User: The target is toxin Y4kP from Hyphomicrobiales: MSRKRIRWTKRALRRLDEIGAHIEKDNPEAAARVIARIVTAAEHLAEQPAMGRIGRIKATRELVLVDIPYIVPYRINGDTVEIVTVMHAAQRWPQTL
The starting binder is an antibody Fv: VH: EVTLKESGPALVKPTQTLTLTCTFSGFSLSTLGMGVGWIRQPPGKALEWLANIYRLGVKFYNPSLKNRLTISKDTSKNQVVLTMTNMDPVDTATYYCARLSIDDPPVWGQGTMVTVSS VL: DIQMTQSPSSLSASVGDRVTITCLASEDIDGDLAWYQQKPGKAPKLLIYAASKLASGVPSRFSGSGSGTDYTLTISSLQPEDFATYYCQQDNIYTWTFGGGTKVEIK

Backbone model:
């Protein structure tokens, strides 16, 4: 089967932690739910790596989460989907990743 | 100083469920980037990773053992619990917990020997 | 899942020898590789992290190198306390994989 392996970069892991810390100041249960939602959504890329749109940064794709304001930039490298970072939908985008 | 200590039964009968507790000090699972993992080592054999849990409850399991493992945390008690179902003599090993950090190297506990025997 | 192939599985060496152990990852792990030393009855001791960074308190005779899929631990001048089993480990992702180990024995 052509199921891809999901690789979370250290940048992406740090972003999850930062997102969670921001939310959990007022709502620890919501923080856990949002993080779980992001991780679960990214795991679907193993079966459907092309489901994200073409990304703003060259050679990337973006998984857009419609129910929460987060976007997951990623790359497909052979048998691996690399989660590059996690962005809030209102966040200014870097020119390179 | 970061320390971790594994506790649980030294002897388990085949088919029983193993429950191990990691009690730690010198860090908190409420701290950014922190997590706890479990690793085992059968006598005379290589290290085998079991599961990781991070402060927000994000969990990862060794795929070959995923059906048998559950990891959970109690941040207020500085504890992480690993449960492993349907124990078999091949699961005899020393079980370690370790503090995980995104930016810092891990810190290991002393380990606890678990024997699975009738 | 990422496989770590460690070689040799064992070696014999004398005090003062230069020792080299290799670890091959089945996929590019981007330098997120650790090396551990383990003596019988003891927990693994971290030597090297991030492929080449020396852990606190580890003697400078230990060094790590490599990138991509190929990584090496070197002991420049083997000492009596260095006879142990050595493991590589990838920590590039939330999941971990260890090599099979290399036992370094006295000749």
């Amino acid at each position: 089967m052509s199921r891809k392996r999901i690789r979370w970069t250290k940048r992406a892991l740090r972003r999850l932690d930062e997102i969670g810390a921001h939310i959990e100041k007022d709502n620890p249960e919501a923080a856990a739910r949002v993080i779980a939602r992001i991780v679960t959504a990214a795991e679907h890329l193993a079966e459907q790596p092309a489901m994200g749109r073409i990304g703003r940064i060259k050679a990337t794709r973006e998984l857009v989460l419609v129910d929460i304001p987060y976007i997951v930039p990623y790359r497909i490298n052979g048998d691996t989907v690399e989660i590059v970072t996690v962005m809030h939908a209102a966040q200014r985008w870097p020119q390179t990743l | 100083e970061v320390t971790l200590k594994e506790s649980g039964p030294a002897l388990v009968k085949p088919t029983q469920t193993l429950t191990l507790t990691c009690t730690f000090s010198g860090f908190s699972l409420s701290t950014l980037g922190m997590g706890v993992g479990w690793i085992r080592q059968p006598p005379g054999k290589a290290l085998e990773w079991l599961a990781n849990i991070y402060r927000l409850g994000v969990k990862f399991y060794n795929p070959s053992l995923k059906n048998r493992l559950t990891i959970s945390k109690d941040t207020s008690k500085n504890q992480v619990v690993l449960t492993m179902t349907n124990m078999d003599p091949v699961d005899t090993a020393t079980y370690y917990c370790a503090r995980l950090s995104i930016d810092d190297p891990p810190v290991w506990g002393q380990g606890t020997m678990v024997t699975v025997s009738s | 899942d990422i496989q770590m192939t460690q070689s040799p599985s064992s070696l014999s060496a004398s005090v003062g020898d230069r020792v080299t152990i290799t670890c091959l990852a089945s996929e590019d792990i981007d330098g997120d590789l650790a090396w551990y030393q383990q003596k019988p009855g003891k927990a693994p001791k971290l030597l090297i992290y991030a492929a080449s960074k020396l852990a606190s308190g580890v003697p400078s005779r230990f060094s790590g190198s490599g990138s991509g899929t190929d990584y090496t631990l070197t002991i420049s001048s083997l000492q009596p306390e260095d006879f142990a089993t050595y493991y590589c480990q990838q920590d590039n992702i939330y999941t971990w994989t260890f090599g099979g180990g290399t036992k370094v024995e006295i000749k």
Where do they meet?

Expert: The structures and binding outcomes here are all computed predictions, not measurements. Numbering is sequential along each chain; antibody residues are marked heavy or light, and unmarked residues belong to the target.

The heavy chain faces a helical surface. Heavy L32, G33 and R55 gather around D17, heavy L56 rests against G20 and I35, heavy I102 covers L13 and R14, and heavy D103 pairs with R14. The light chain reaches K10 and L13, along with R7 and W8 on the adjoining strand. Each mutant is compared with the baseline, the best design so far.

User: What does heavy R55H with light D30Q do?

Expert: It gives a large predicted loss. Heavy R55, in CDR-H2, forms salt bridges with D17 and E24, which a shorter, mostly neutral histidine is unlikely to replace. Light D30, in CDR-L1, has no stable contact to lose. The mutant cannot be placed reliably, so suspecting the arginine replacement is only an inference.

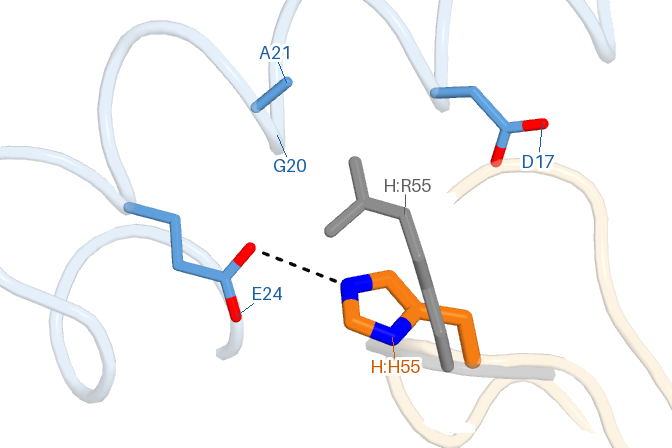
Heavy R55H near D17, G20, A21 and E24, with the old side chain gray, the new one orange and target residues blue. In every panel, a dashed line is a polar contact in that particular model; the description keeps to bonds found in a majority of the models.

User: And heavy R55H with light E27D?

Expert: This pair is also predicted to destabilize the complex greatly. Besides removing the arginine, it shortens the CDR-L1 glutamate that hydrogen-bonds to T80. Its pose is too uncertain to read new contacts from.

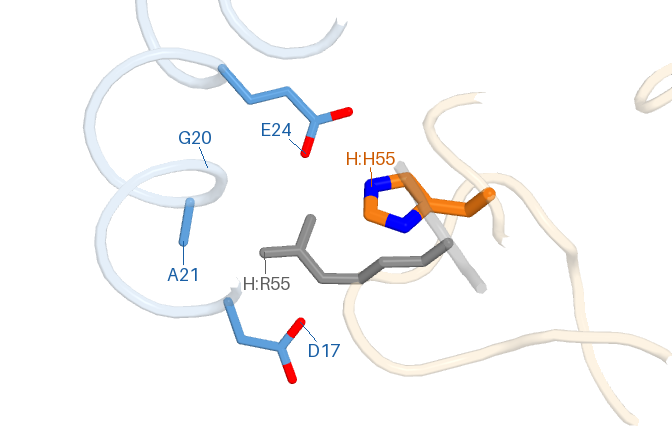
Heavy R55H beside D17, G20, A21 and E24.

User: What about heavy I102F?

Expert: A large predicted gain makes this the baseline. The CDR-H3 phenylalanine keeps the isoleucine's contacts with L13 and R14, extends to D17 and adds a backbone hydrogen bond to R14. Its broad ring probably covers the helix more fully. Light-chain contacts shift too, with light N92 gaining a backbone hydrogen bond to K10.

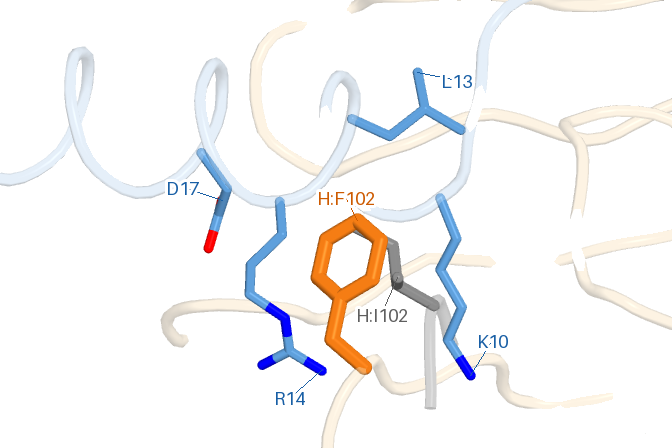
Heavy I102F with K10, L13, R14 and D17.

User: How does light D91Q fare?

Expert: It is predicted to destabilize the complex. The CDR-L3 aspartate forms a salt bridge with K10, whereas neutral glutamine finds no lasting partner. The negative charge appears to matter.

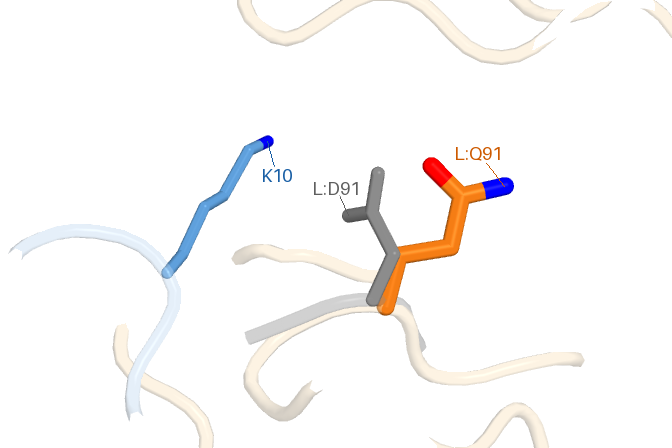
Light D91Q beside K10.

User: Heavy F60L with light D32P?

Expert: The predicted loss is large. Heavy F60, in CDR-H2, lies against W8 and L13, which leucine only grazes in this mutant. In CDR-L1, proline removes the salt bridge from light D32 to K10. Either replacement could be responsible.

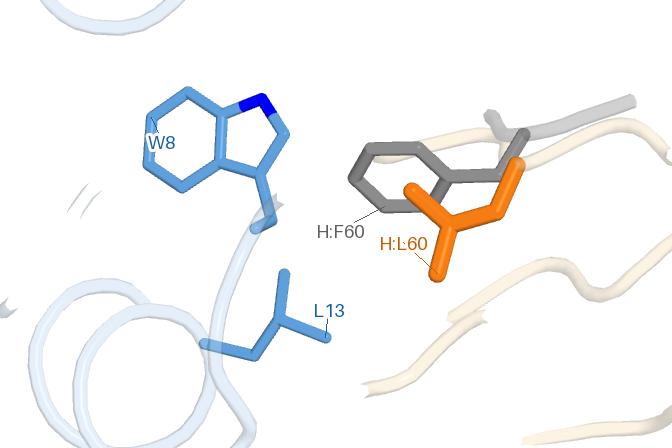
Heavy F60L with W8 and L13.

User: What happens with heavy R55N and light E27W/D32E?

Expert: They are predicted to destabilize the complex severely. In the baseline, heavy R55 pairs with D17 and E24, light E27 with R7, and light D32 with K10. Only the last keeps its charge, and no dependable pose emerges to show what survives.

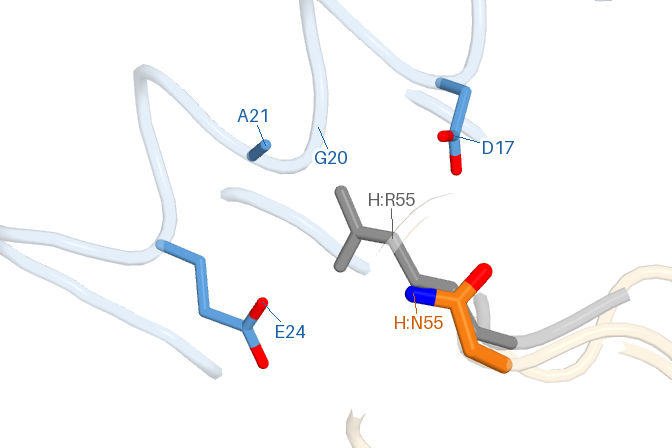
Heavy R55N near D17, G20, A21 and E24.

User: And heavy L56H?

Expert: That brings a large predicted loss. This CDR-H2 leucine sits against G20, where the lack of a side chain exposes the helix surface. Histidine leans on D17 instead, suggesting that a polar ring suits the glycine patch poorly.

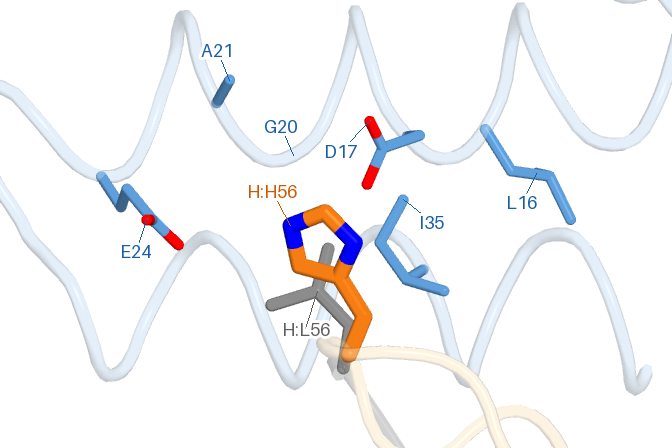
Heavy L56H among L16, D17, G20, A21, E24 and I35.

User: What about heavy L56D?

Expert: Again the predicted loss is large. Aspartate gives up the G20 contact and puts a negative charge near D17, which probably repels it. Farther away, light N92 and Y94 lose their backbone hydrogen bonds to K10 and W8.

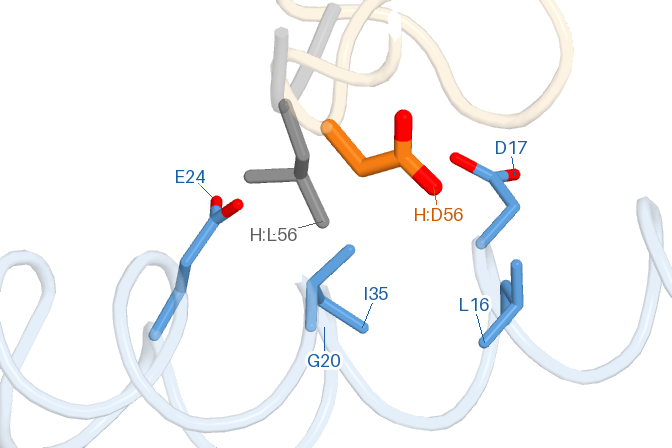
Heavy L56D among L16, D17, G20, E24 and I35.

User: Heavy Y54R/F60Y with light D91T?

Expert: This mutant is predicted to destabilize the complex strongly. Heavy Y54R, in CDR-H2, trades packing against L13 for a hydrogen bond to its backbone and a salt bridge with D17. However, heavy Y60 lets go of W8 and L13, and light T91 loses the K10 salt bridge. The new polar contacts apparently cannot compensate.

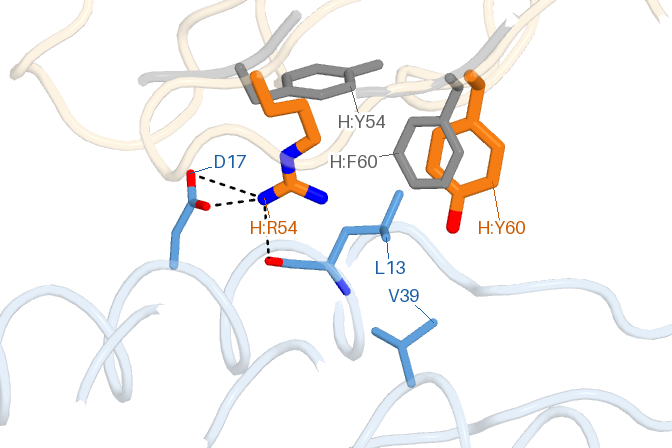
Heavy Y54R/F60Y with L13, D17 and V39, the old binder laid onto the new pose.

User: How about heavy L32K with light N92Y?

Expert: The pair gives a predicted gain and is carried forward. In CDR-H1, lysine lies against E18 and A21, where leucine meets D17. In CDR-L3, tyrosine keeps the backbone bond to K10, adds packing with T9 and E82, and hydrogen-bonds to E82. Both reach new surface, so neither can take sole credit.

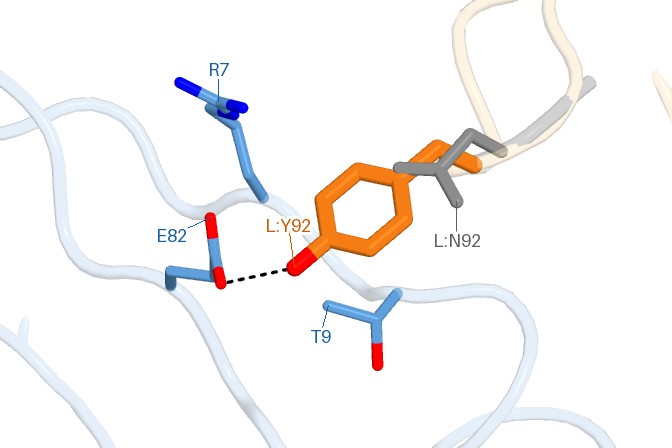
Light N92Y with R7, T9 and E82.

User: Light T95P?

Expert: Predicted binding is essentially unchanged, and the baseline stays. This CDR-L3 threonine has no persistent contact, and proline just brushes R5. Light I93 and Y94 pick up packing with E82 and L13, but other packing from the same loop disappears.

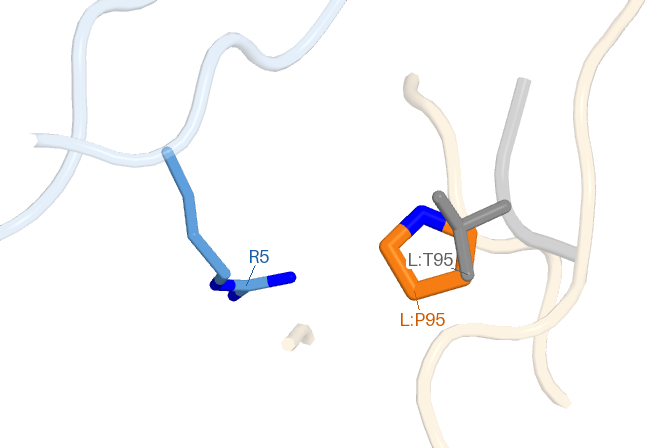
Light T95P beside R5.

User: What does heavy K32P/L56N/V58H do?

Expert: It produces a large predicted loss. Proline keeps A21 but drops E18, while asparagine leaves G20 and scarcely reaches D17. At heavy position 58 in CDR-H2, histidine makes only glancing contact, as valine does. Losing the leucine plausibly contributes, given the earlier single replacements there.

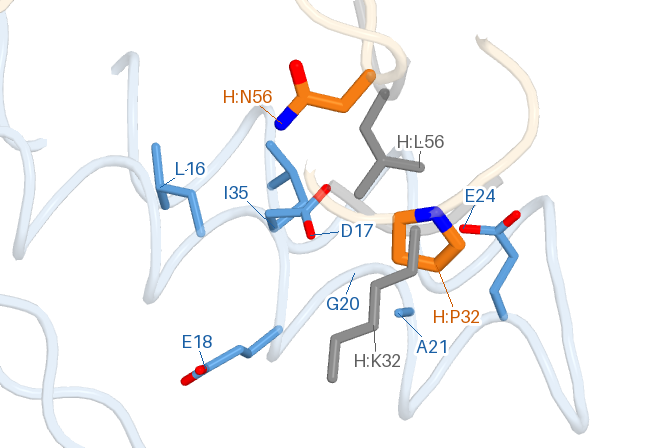
Heavy K32P/L56N among L16, D17, E18, G20, A21, E24 and I35.

User: And heavy R55N alone?

Expert: It is predicted to destabilize the complex sharply. Asparagine only skims D17, losing the hydrogen bond to its backbone and the salt bridges with D17 and E24. This isolates the position and suggests that the acidic patch needs arginine's reach and charge.

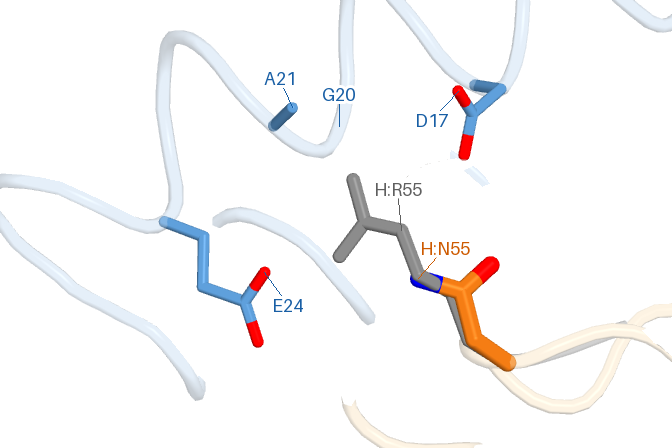
Heavy R55N with D17, G20, A21 and E24.

User: Heavy F60L/L100I with light T95P?

Expert: Together they are predicted to stabilize the complex, and all three enter the baseline. Here heavy L60 retains the contacts with W8 and L13. Heavy position 100, in CDR-H3, has no steady partner before or after, and light P95 grazes R5. Elsewhere, heavy P63 meets R5, heavy F102 reaches K10 and light I93 meets E82, although heavy Y54 leaves L13. The gain may come from a subtle resettling, since the replaced residues' own contacts do not explain it.

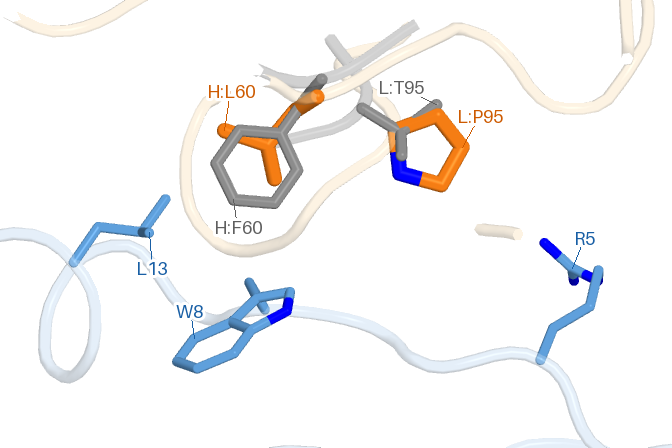
Heavy F60L and light T95P with R5, W8 and L13.

User: What about light E27W?

Expert: The prediction hardly moves, so the glutamate stays. Tryptophan exchanges the R7 salt bridge for contact with N77. Light D1, in the framework, now pairs with R7, which may offset the change.

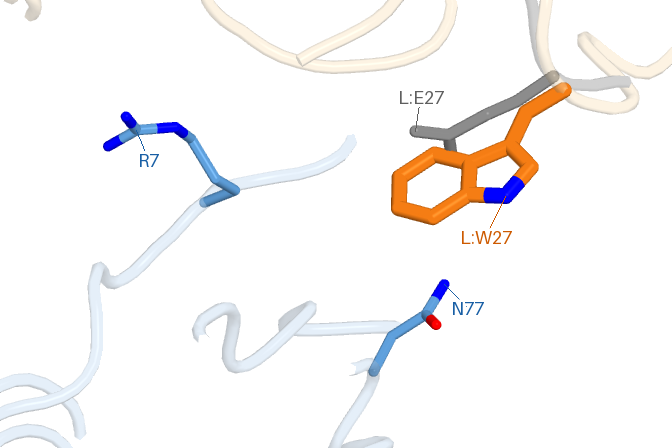
Light E27W with R7 and N77.

User: Heavy L56N/L60F?

Expert: The result is a predicted loss. Asparagine abandons G20 for faint contacts with L16, D17 and I35, and neighboring heavy R55 loses its bond to the D17 backbone. Phenylalanine covers W8 and L13 as leucine does. The contacts point toward the asparagine, but the effects are not separated.

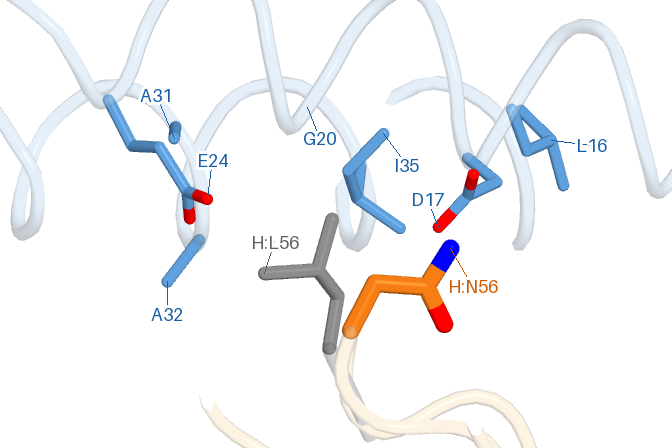
Heavy L56N among L16, D17, G20, E24, A31, A32 and I35.

User: And heavy L60W?

Expert: Tryptophan is predicted to destabilize the complex greatly. It still meets W8 and L13, but heavy P63, heavy F102 and light I93 lose their packing with R5, K10 and E82, respectively. Its bulk may nudge the partners out of register.

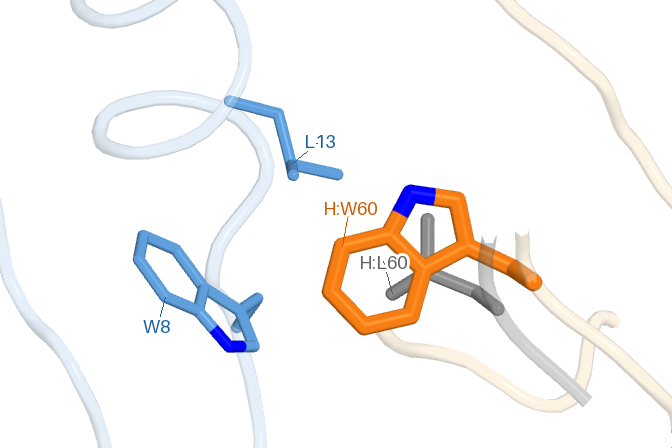
Heavy L60W with W8 and L13.

User: How does heavy L60M with light Y92H/Y94F fare?

Expert: Predicted binding is about level, leaving the baseline in place. Methionine keeps the contacts with W8 and L13. Light H92 and F94 preserve the backbone bonds to K10 and W8, and light F94 still lies against W8 and L13. The tyrosine hydroxyls seem dispensable in this combination.

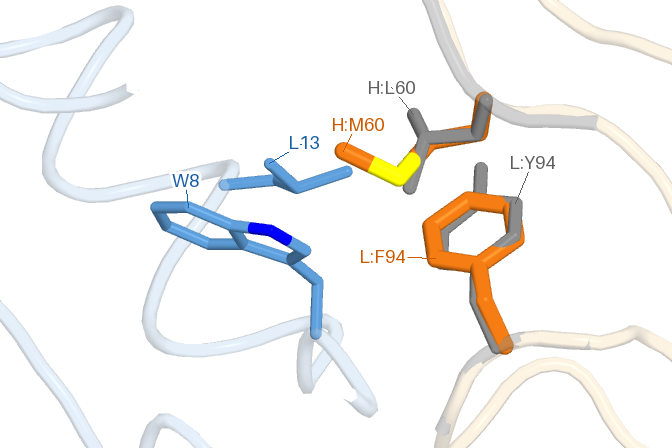
Heavy L60M and light Y94F with W8 and L13.

User: Which design ranks highest overall?

Expert: The one carrying heavy L32K/F60L/L100I/I102F and light N92Y/T95P, a large predicted gain over the start, with a confidently modelled interface. Its sequence is: VH: EVTLKESGPALVKPTQTLTLTCTFSGFSLSTKGMGVGWIRQPPGKALEWLANIYRLGVKLYNPSLKNRLTISKDTSKNQVVLTMTNMDPVDTATYYCARISFDDPPVWGQGTMVTVSS VL: DIQMTQSPSSLSASVGDRVTITCLASEDIDGDLAWYQQKPGKAPKLLIYAASKLASGVPSRFSGSGSGTDYTLTISSLQPEDFATYYCQQDYIYPWTFGGGTKVEIK

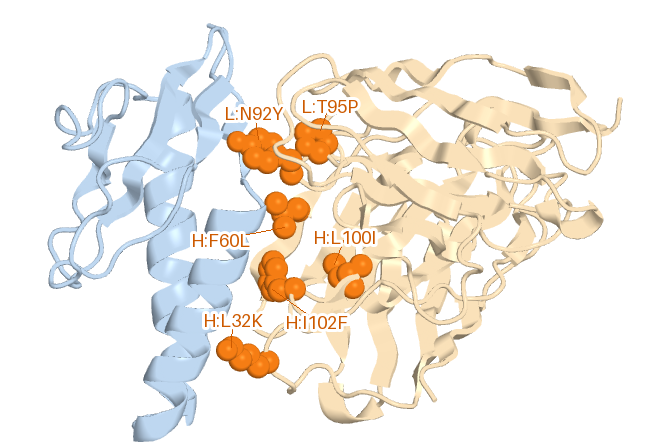
The final complex, with the target pale blue, the binder pale orange and side chains that differ from the start as orange spheres.

User: What does this target want from a binder?

Expert: On the helix, the predictions favor a long, positive arginine at heavy 55 for D17 and E24, a nonpolar leucine at heavy 56 over G20, and an aromatic ring at heavy 102 across K10, L13, R14 and D17. Acidic side chains complement the basic residues, with light D32 and D91 facing K10 and heavy D103 facing R14.

Around W8 and L13, they favor a moderately sized hydrophobic residue at heavy 60 and an aromatic one at light 94, while the CDR-L3 backbone hydrogen-bonds to W8 and K10. Heavy K32 and light Y92 are favored as a pair, and light 27 and 95 tolerate the replacements tried. The predictions argue against shorter, neutral residues at heavy 55, polar or acidic ones at heavy 56, tryptophan at heavy 60, and removing the charge at light 91.